# Antibody Fv design against the sulfur reduction protein DsrE

Target, DsrE from Gammaproteobacteria: MTISNTKKDILVFAISDHAEAMRVAAGLTIFGHRVSCIFVDRHIEENAETIENAELLELCEIEPLSILDDANMQQIDQVQFRAELDKSNHILTI

Starting Fv, with heavy (HC) and light (LC) chains each numbered sequentially: VH: EVQLQESGPSLVKPSQTLSLTCSVTGDSASNLKLSWIRKFPGNKLEYMGYISQYGSSRYHPSLKSRISITRDTSKNQHYLQLSSVTTEDTATYYCANLNKDYWGEGTLVTVSA VL: DIVLTQSPATLSVTPGDSVSLSCRASQSVDTKLHWYQQKSHESPRLLIKYASSLESGIPSRFSGSGSGTDFTLSINSVETEDFGMYFCQQSEPTLKTFGGGTKLEIK

All structures and binding effects described here were computed and remain to be checked by experiment.

## HC Leu32→Glu

HC Leu32→Glu gave a large predicted loss against the starting design. This CDR-H1 leucine had only grazed target Ala71 and Asn72, and the candidate yielded no reliable pose. A charge may be poorly tolerated here, but no contacts were available to confirm that.

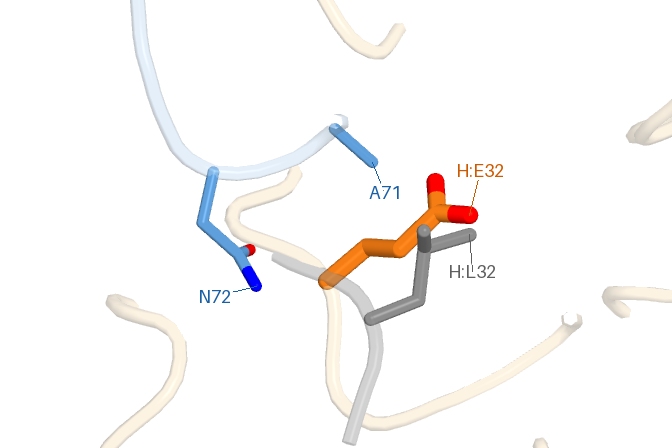
HC Leu32→Glu near target Ala71 and Asn72, with the old side chain gray, the new one orange and target residues blue. In every panel, a dashed line is a polar contact in that particular model; the description keeps to bonds found in a majority of the models.

## LC Thr94→Asp

With LC Thr94→Asp in CDR-L3, the modelled interface deteriorated. Threonine had rested against target Glu61, whereas aspartate put a negative charge beside it, probably causing repulsion.

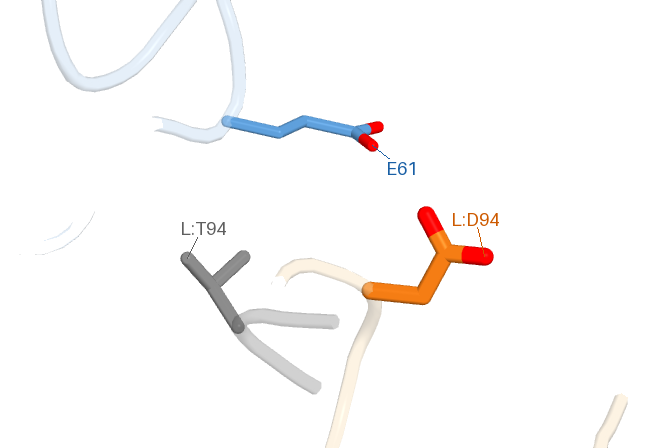
LC Thr94→Asp near target Glu61, with the old binder superimposed on the new pose.

## HC Ser56→Ala

HC Ser56→Ala left predicted binding essentially unchanged and was not kept. This CDR-H2 position lost its hydrogen bonds to target Glu55 and Glu58. HC Tyr50 gained one to Glu58, which may have compensated.

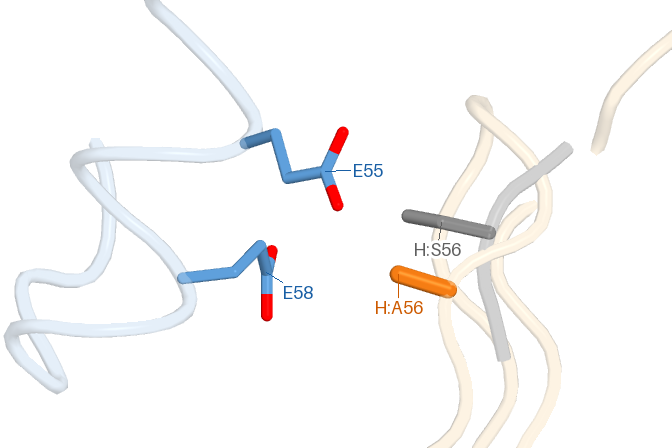
HC Ser56→Ala near target Glu55 and Glu58.

## HC Asn99→Tyr + LC Lys32→Arg + LC Glu55→Gln

HC Asn99→Tyr + LC Lys32→Arg + LC Glu55→Gln was predicted to strengthen binding, and this candidate became the current lead. In CDR-H3, tyrosine gave up asparagine's hydrogen bond to the target Ala71 backbone, but bonded to Glu63 and lay along the loop from Ala71 to Gln74.

In CDR-L1, arginine formed a salt bridge with target Glu84, albeit near the positive Lys87, where lysine had made no lasting contact. LC position 55 engaged the target in neither form. Broader packing and the new charge pair plausibly helped, though no edit could be credited individually.

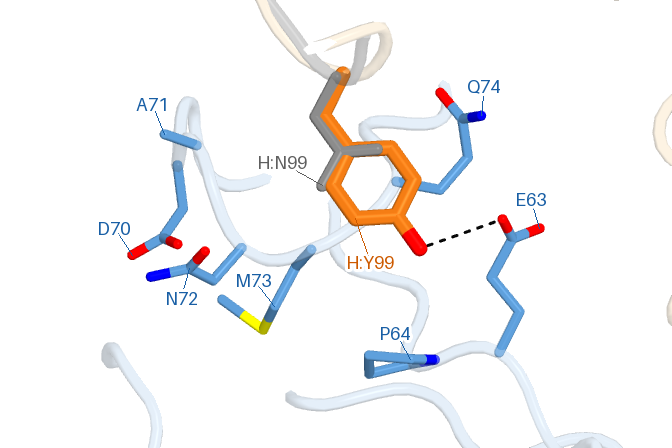
HC Asn99→Tyr near target Glu63 and the Asp70–Gln74 stretch.

## LC Tyr50→Leu

The calculation was indifferent to LC Tyr50→Leu in CDR-L2, so the current lead stood. Leucine retained tyrosine's contacts with target Gln74, Ile76 and Gln80, suggesting that an aromatic ring was unnecessary.

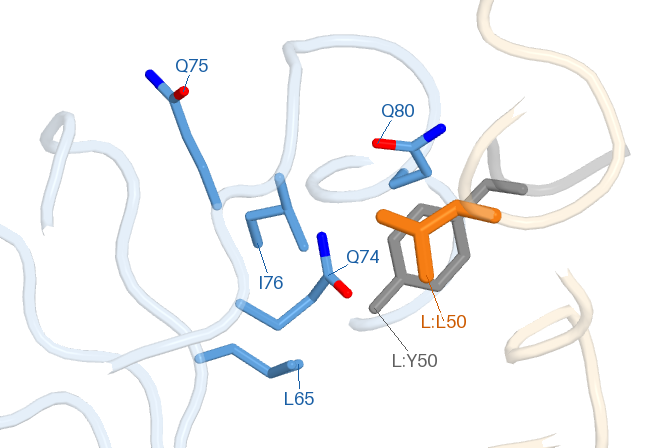
LC Tyr50→Leu near target Gln74, Ile76 and Gln80.

## HC Gln53→Leu

The predicted effect of HC Gln53→Leu was negative. Leucine still touched target Asn72 but lost the hydrogen bond made by this CDR-H2 glutamine. The polar amide seemed the better partner for asparagine.

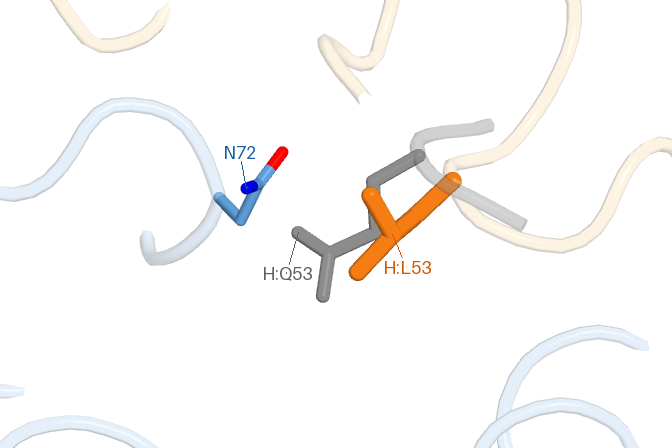
HC Gln53→Leu near target Asn72.

## LC Pro93→Thr

LC Pro93→Thr produced a predicted gain and joined the current lead. Proline had brushed target Glu61, and threonine brushed Glu63 as well, too little to explain the result. Removing proline's constraint on CDR-L3 may have let the interface resettle, since LC Asp30 now packed against target Arg34 and Lys87.

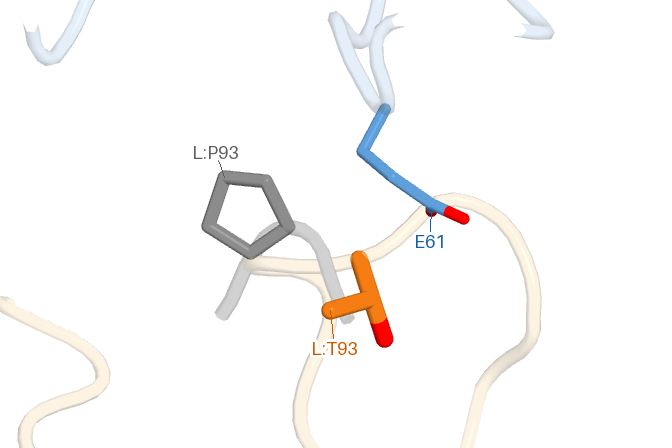
LC Pro93→Thr near target Glu61.

## LC Leu95→Val

LC Leu95→Val had no appreciable predicted effect and was dropped. Both side chains made only glancing contact with target Glu61, so shortening this CDR-L3 residue changed little.

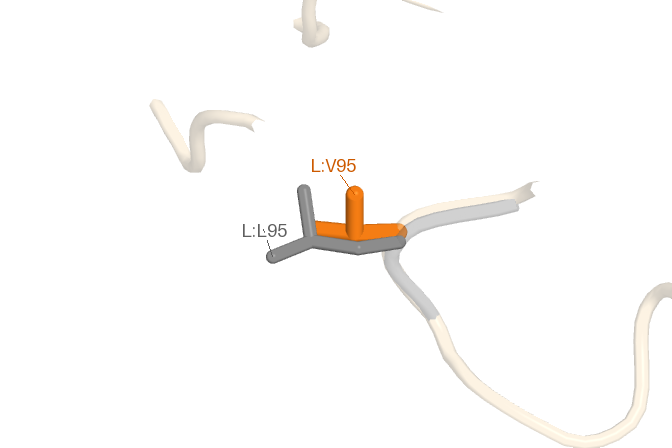
LC Leu95→Val, with no target residue close enough to be drawn.

## HC Tyr99→Thr + LC Arg32→Ile + LC Thr93→Asn

HC Tyr99→Thr + LC Arg32→Ile + LC Thr93→Asn was strongly disfavored by the calculation. The small threonine reached only target Ala71, surrendering tyrosine's broad coverage. Isoleucine lost arginine's salt bridge to target Glu84 and hydrogen bond to Ser36, while asparagine remained peripheral. The first two edits were the likelier causes, but their shares were unresolved.

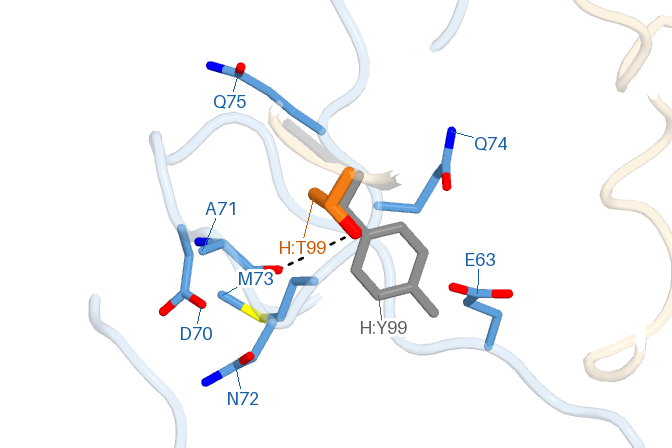
HC Tyr99→Thr near target Glu63 and the Asp70–Gln75 stretch.

## HC Tyr99→Phe

Predicted binding held steady with HC Tyr99→Phe, and tyrosine stayed. Phenylalanine lost the hydrogen bond to target Glu63 but preserved the packing against it and Ala71 through Gln74. This implied that the ring mattered more than its hydroxyl.

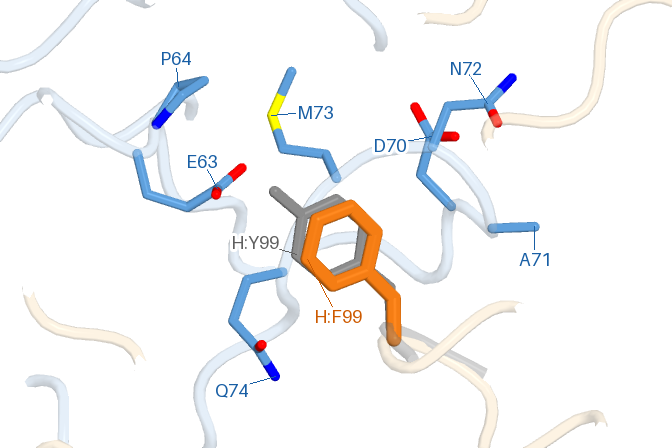
HC Tyr99→Phe near target Glu63 and the Asp70–Gln74 stretch.

## LC Asp30→Glu

LC Asp30→Glu was neutral in the calculation and was not adopted. Either acid at this CDR-L1 position formed salt bridges with target Arg34 and Lys87. Each also had an acidic target neighbor, Glu84 for aspartate and Asp9 for glutamate.

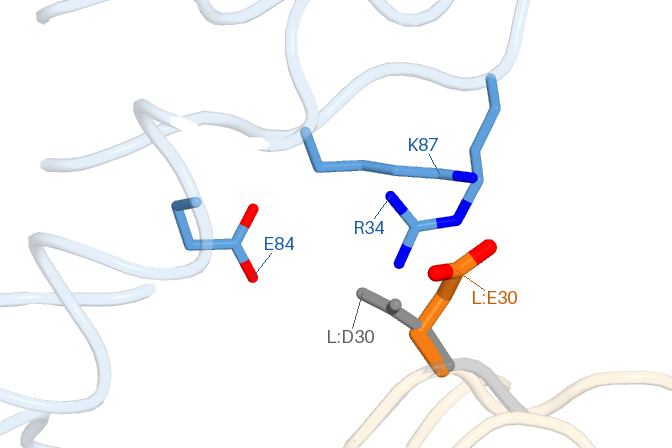
LC Asp30→Glu near target Arg34, Glu84 and Lys87.

## HC Tyr50→Trp + LC Thr93→Asp + LC Leu95→Met

HC Tyr50→Trp + LC Thr93→Asp + LC Leu95→Met was predicted to weaken binding. In CDR-H2, tryptophan lost tyrosine's hydrogen bond and close packing with target Glu58. Aspartate brought a like charge near target Glu61, whose salt bridge with HC Arg58 disappeared, and methionine stayed marginal. The lost bonds and the repulsion could both have contributed.

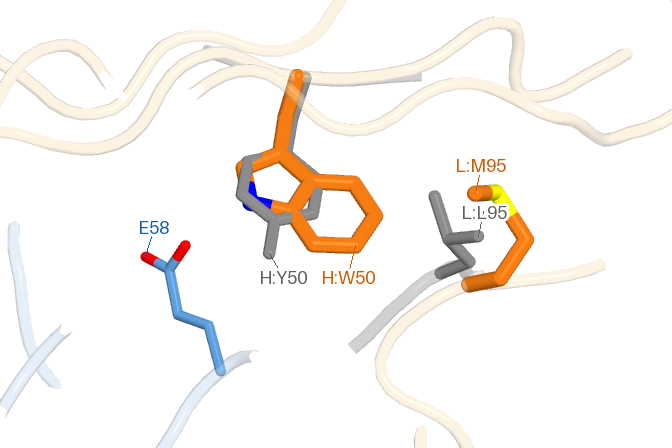
HC Tyr50→Trp and LC Leu95→Met, shown with target Glu58.

## HC Gln53→Thr

A predicted loss followed HC Gln53→Thr. Both residues touched target Asn72, and glutamine no longer hydrogen-bonded to it in the current lead, so the contacts did not explain the decline. Together with the leucine result, this suggested that glutamine's length and polarity both suited the site.

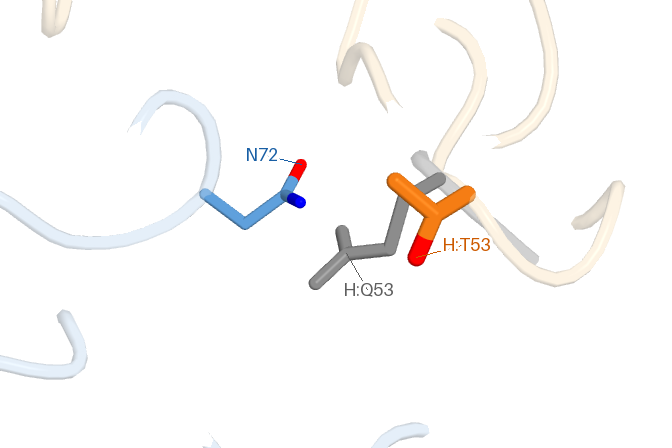
HC Gln53→Thr near target Asn72.

## HC Lys100→Ile + LC Thr31→Tyr + LC Thr93→Arg

With HC Lys100→Ile + LC Thr31→Tyr + LC Thr93→Arg, the modelled interface deteriorated sharply. Isoleucine in CDR-H3 lost lysine's salt bridge to target Asp69 and contact with Ala71. The backbone hydrogen bonds from HC Asn31 and HC Lys33 to target Asn72 also vanished.

In CDR-L1, tyrosine added contacts with target Gln80, Ala83 and Glu84 that threonine had lacked, while the new arginine only skimmed Glu61. A weaker hold on the Asp69–Asn72 loop may have outweighed these additions, although no edit was tested alone.

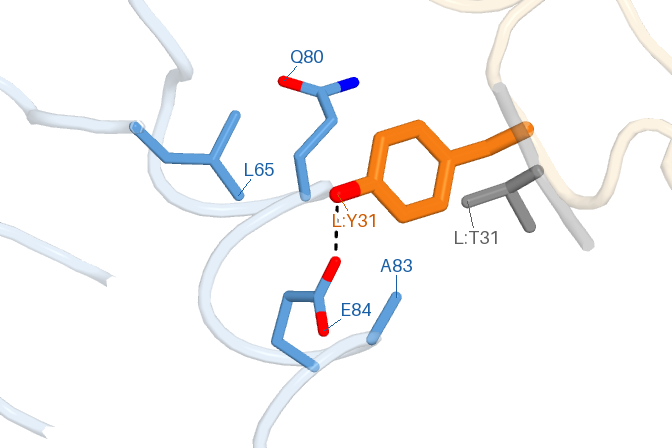
LC Thr31→Tyr near target Leu65, Gln80, Ala83 and Glu84.

## HC Leu32→Phe

HC Leu32→Phe made little difference to predicted binding and was not retained. Phenylalanine met target Ala71 more fully than leucine had. Its tolerance, unlike glutamate's, suggested that nonpolar character mattered more here than exact size.

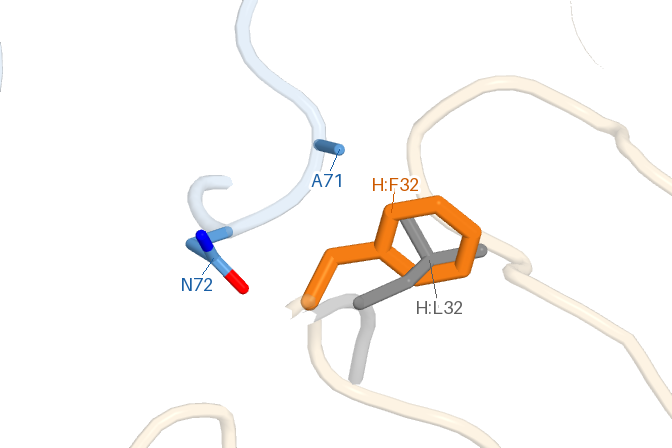
HC Leu32→Phe near target Ala71 and Asn72.

## LC Lys96→Arg

LC Lys96→Arg in CDR-L3 brought neither a predicted gain nor a loss, and lysine remained. Both residues formed a salt bridge with target Glu63, so either positive group appeared adequate.

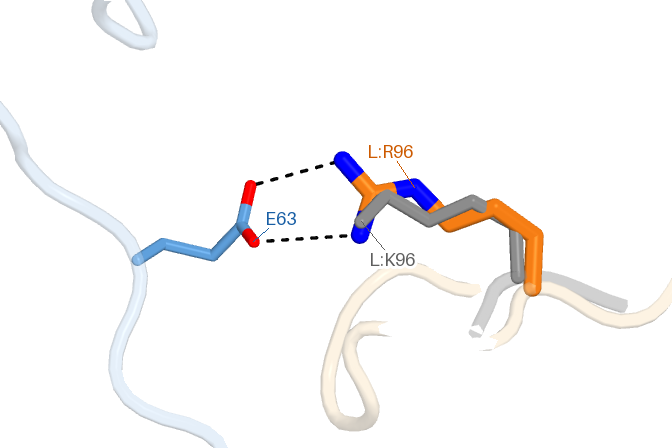
LC Lys96→Arg near target Glu63.

## LC Tyr50→Leu on the LC Thr93 background

This time LC Tyr50→Leu was favored by the calculation and entered the current lead. Leucine kept contact with target Gln74 and Gln80 but not Ile76. LC Arg32 exchanged its salt bridge to target Glu84 for a hydrogen bond to the Glu63 backbone and packing against Leu65, while LC Thr94 gained contact with Glu58.

The smaller side chain may have allowed this rearrangement. However, LC Arg32 had gained the same contacts in the earlier, neutral candidate, so they were not a full explanation. The benefit apparently depended on LC Pro93→Thr, the only sequence difference between the two backgrounds.

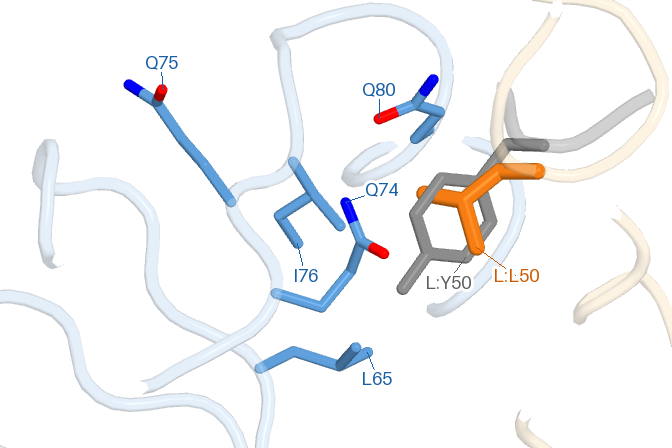
LC Tyr50→Leu near target Leu65, Gln74, Ile76 and Gln80.

## HC Leu32→Ile + HC Lys33→Arg + HC Tyr54→Arg

For HC Leu32→Ile + HC Lys33→Arg + HC Tyr54→Arg, the predicted effect was negative. Isoleucine contacted target Ala71, and HC Arg33 kept the backbone hydrogen bond to target Asn72 but lost lysine's packing there. In CDR-H2, HC Arg54 gained a salt bridge to target Glu55 while giving up tyrosine's contacts with Glu46 and Ala54. LC Arg32 also lost its hold on target Glu63 and Leu65. The new charge pair may not have repaid these losses.

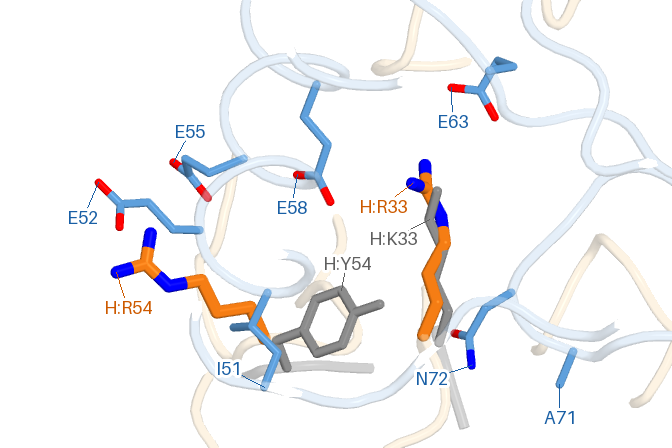
HC Tyr54→Arg and HC Lys33→Arg, shown with target Ile51, Glu55, Glu63 and Asn72.

## The final design

The best design carried HC Asn99→Tyr + LC Lys32→Arg + LC Tyr50→Leu + LC Glu55→Gln + LC Pro93→Thr. It showed a large predicted gain over the start, with a confidently modelled interface.

Final Fv: VH: EVQLQESGPSLVKPSQTLSLTCSVTGDSASNLKLSWIRKFPGNKLEYMGYISQYGSSRYHPSLKSRISITRDTSKNQHYLQLSSVTTEDTATYYCANLYKDYWGEGTLVTVSA VL: DIVLTQSPATLSVTPGDSVSLSCRASQSVDTRLHWYQQKSHESPRLLIKLASSLQSGIPSRFSGSGSGTDFTLSINSVETEDFGMYFCQQSETTLKTFGGGTKLEIK

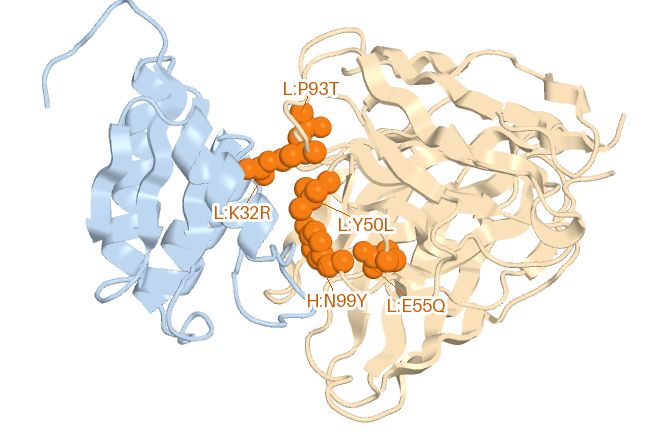
The final complex, with the target pale blue, the binder pale orange and side chains that differ from the start as orange spheres.

## What DsrE wants from a binder

The predictions favor broad coverage of the target's Asp69–Gln74 loop, with an aromatic ring at HC 99, glutamine at HC 53 and a nonpolar residue at HC 32. On the light chain, they favor leucine at LC 50, facing target Gln74 and Gln80, together with threonine at LC 93.

Charge pairing appeared to support this packing. Lysine or arginine suited LC 96 opposite target Glu63, and either acid suited LC 30 opposite target Arg34 and Lys87. HC Lys100, LC Arg32, HC Tyr50 and HC Tyr54 also seem worth keeping, though they were replaced only in combined edits.

The calculations argue against glutamate at HC 32, aspartate near target Glu61, and sacrificing established contacts to gain new ones elsewhere.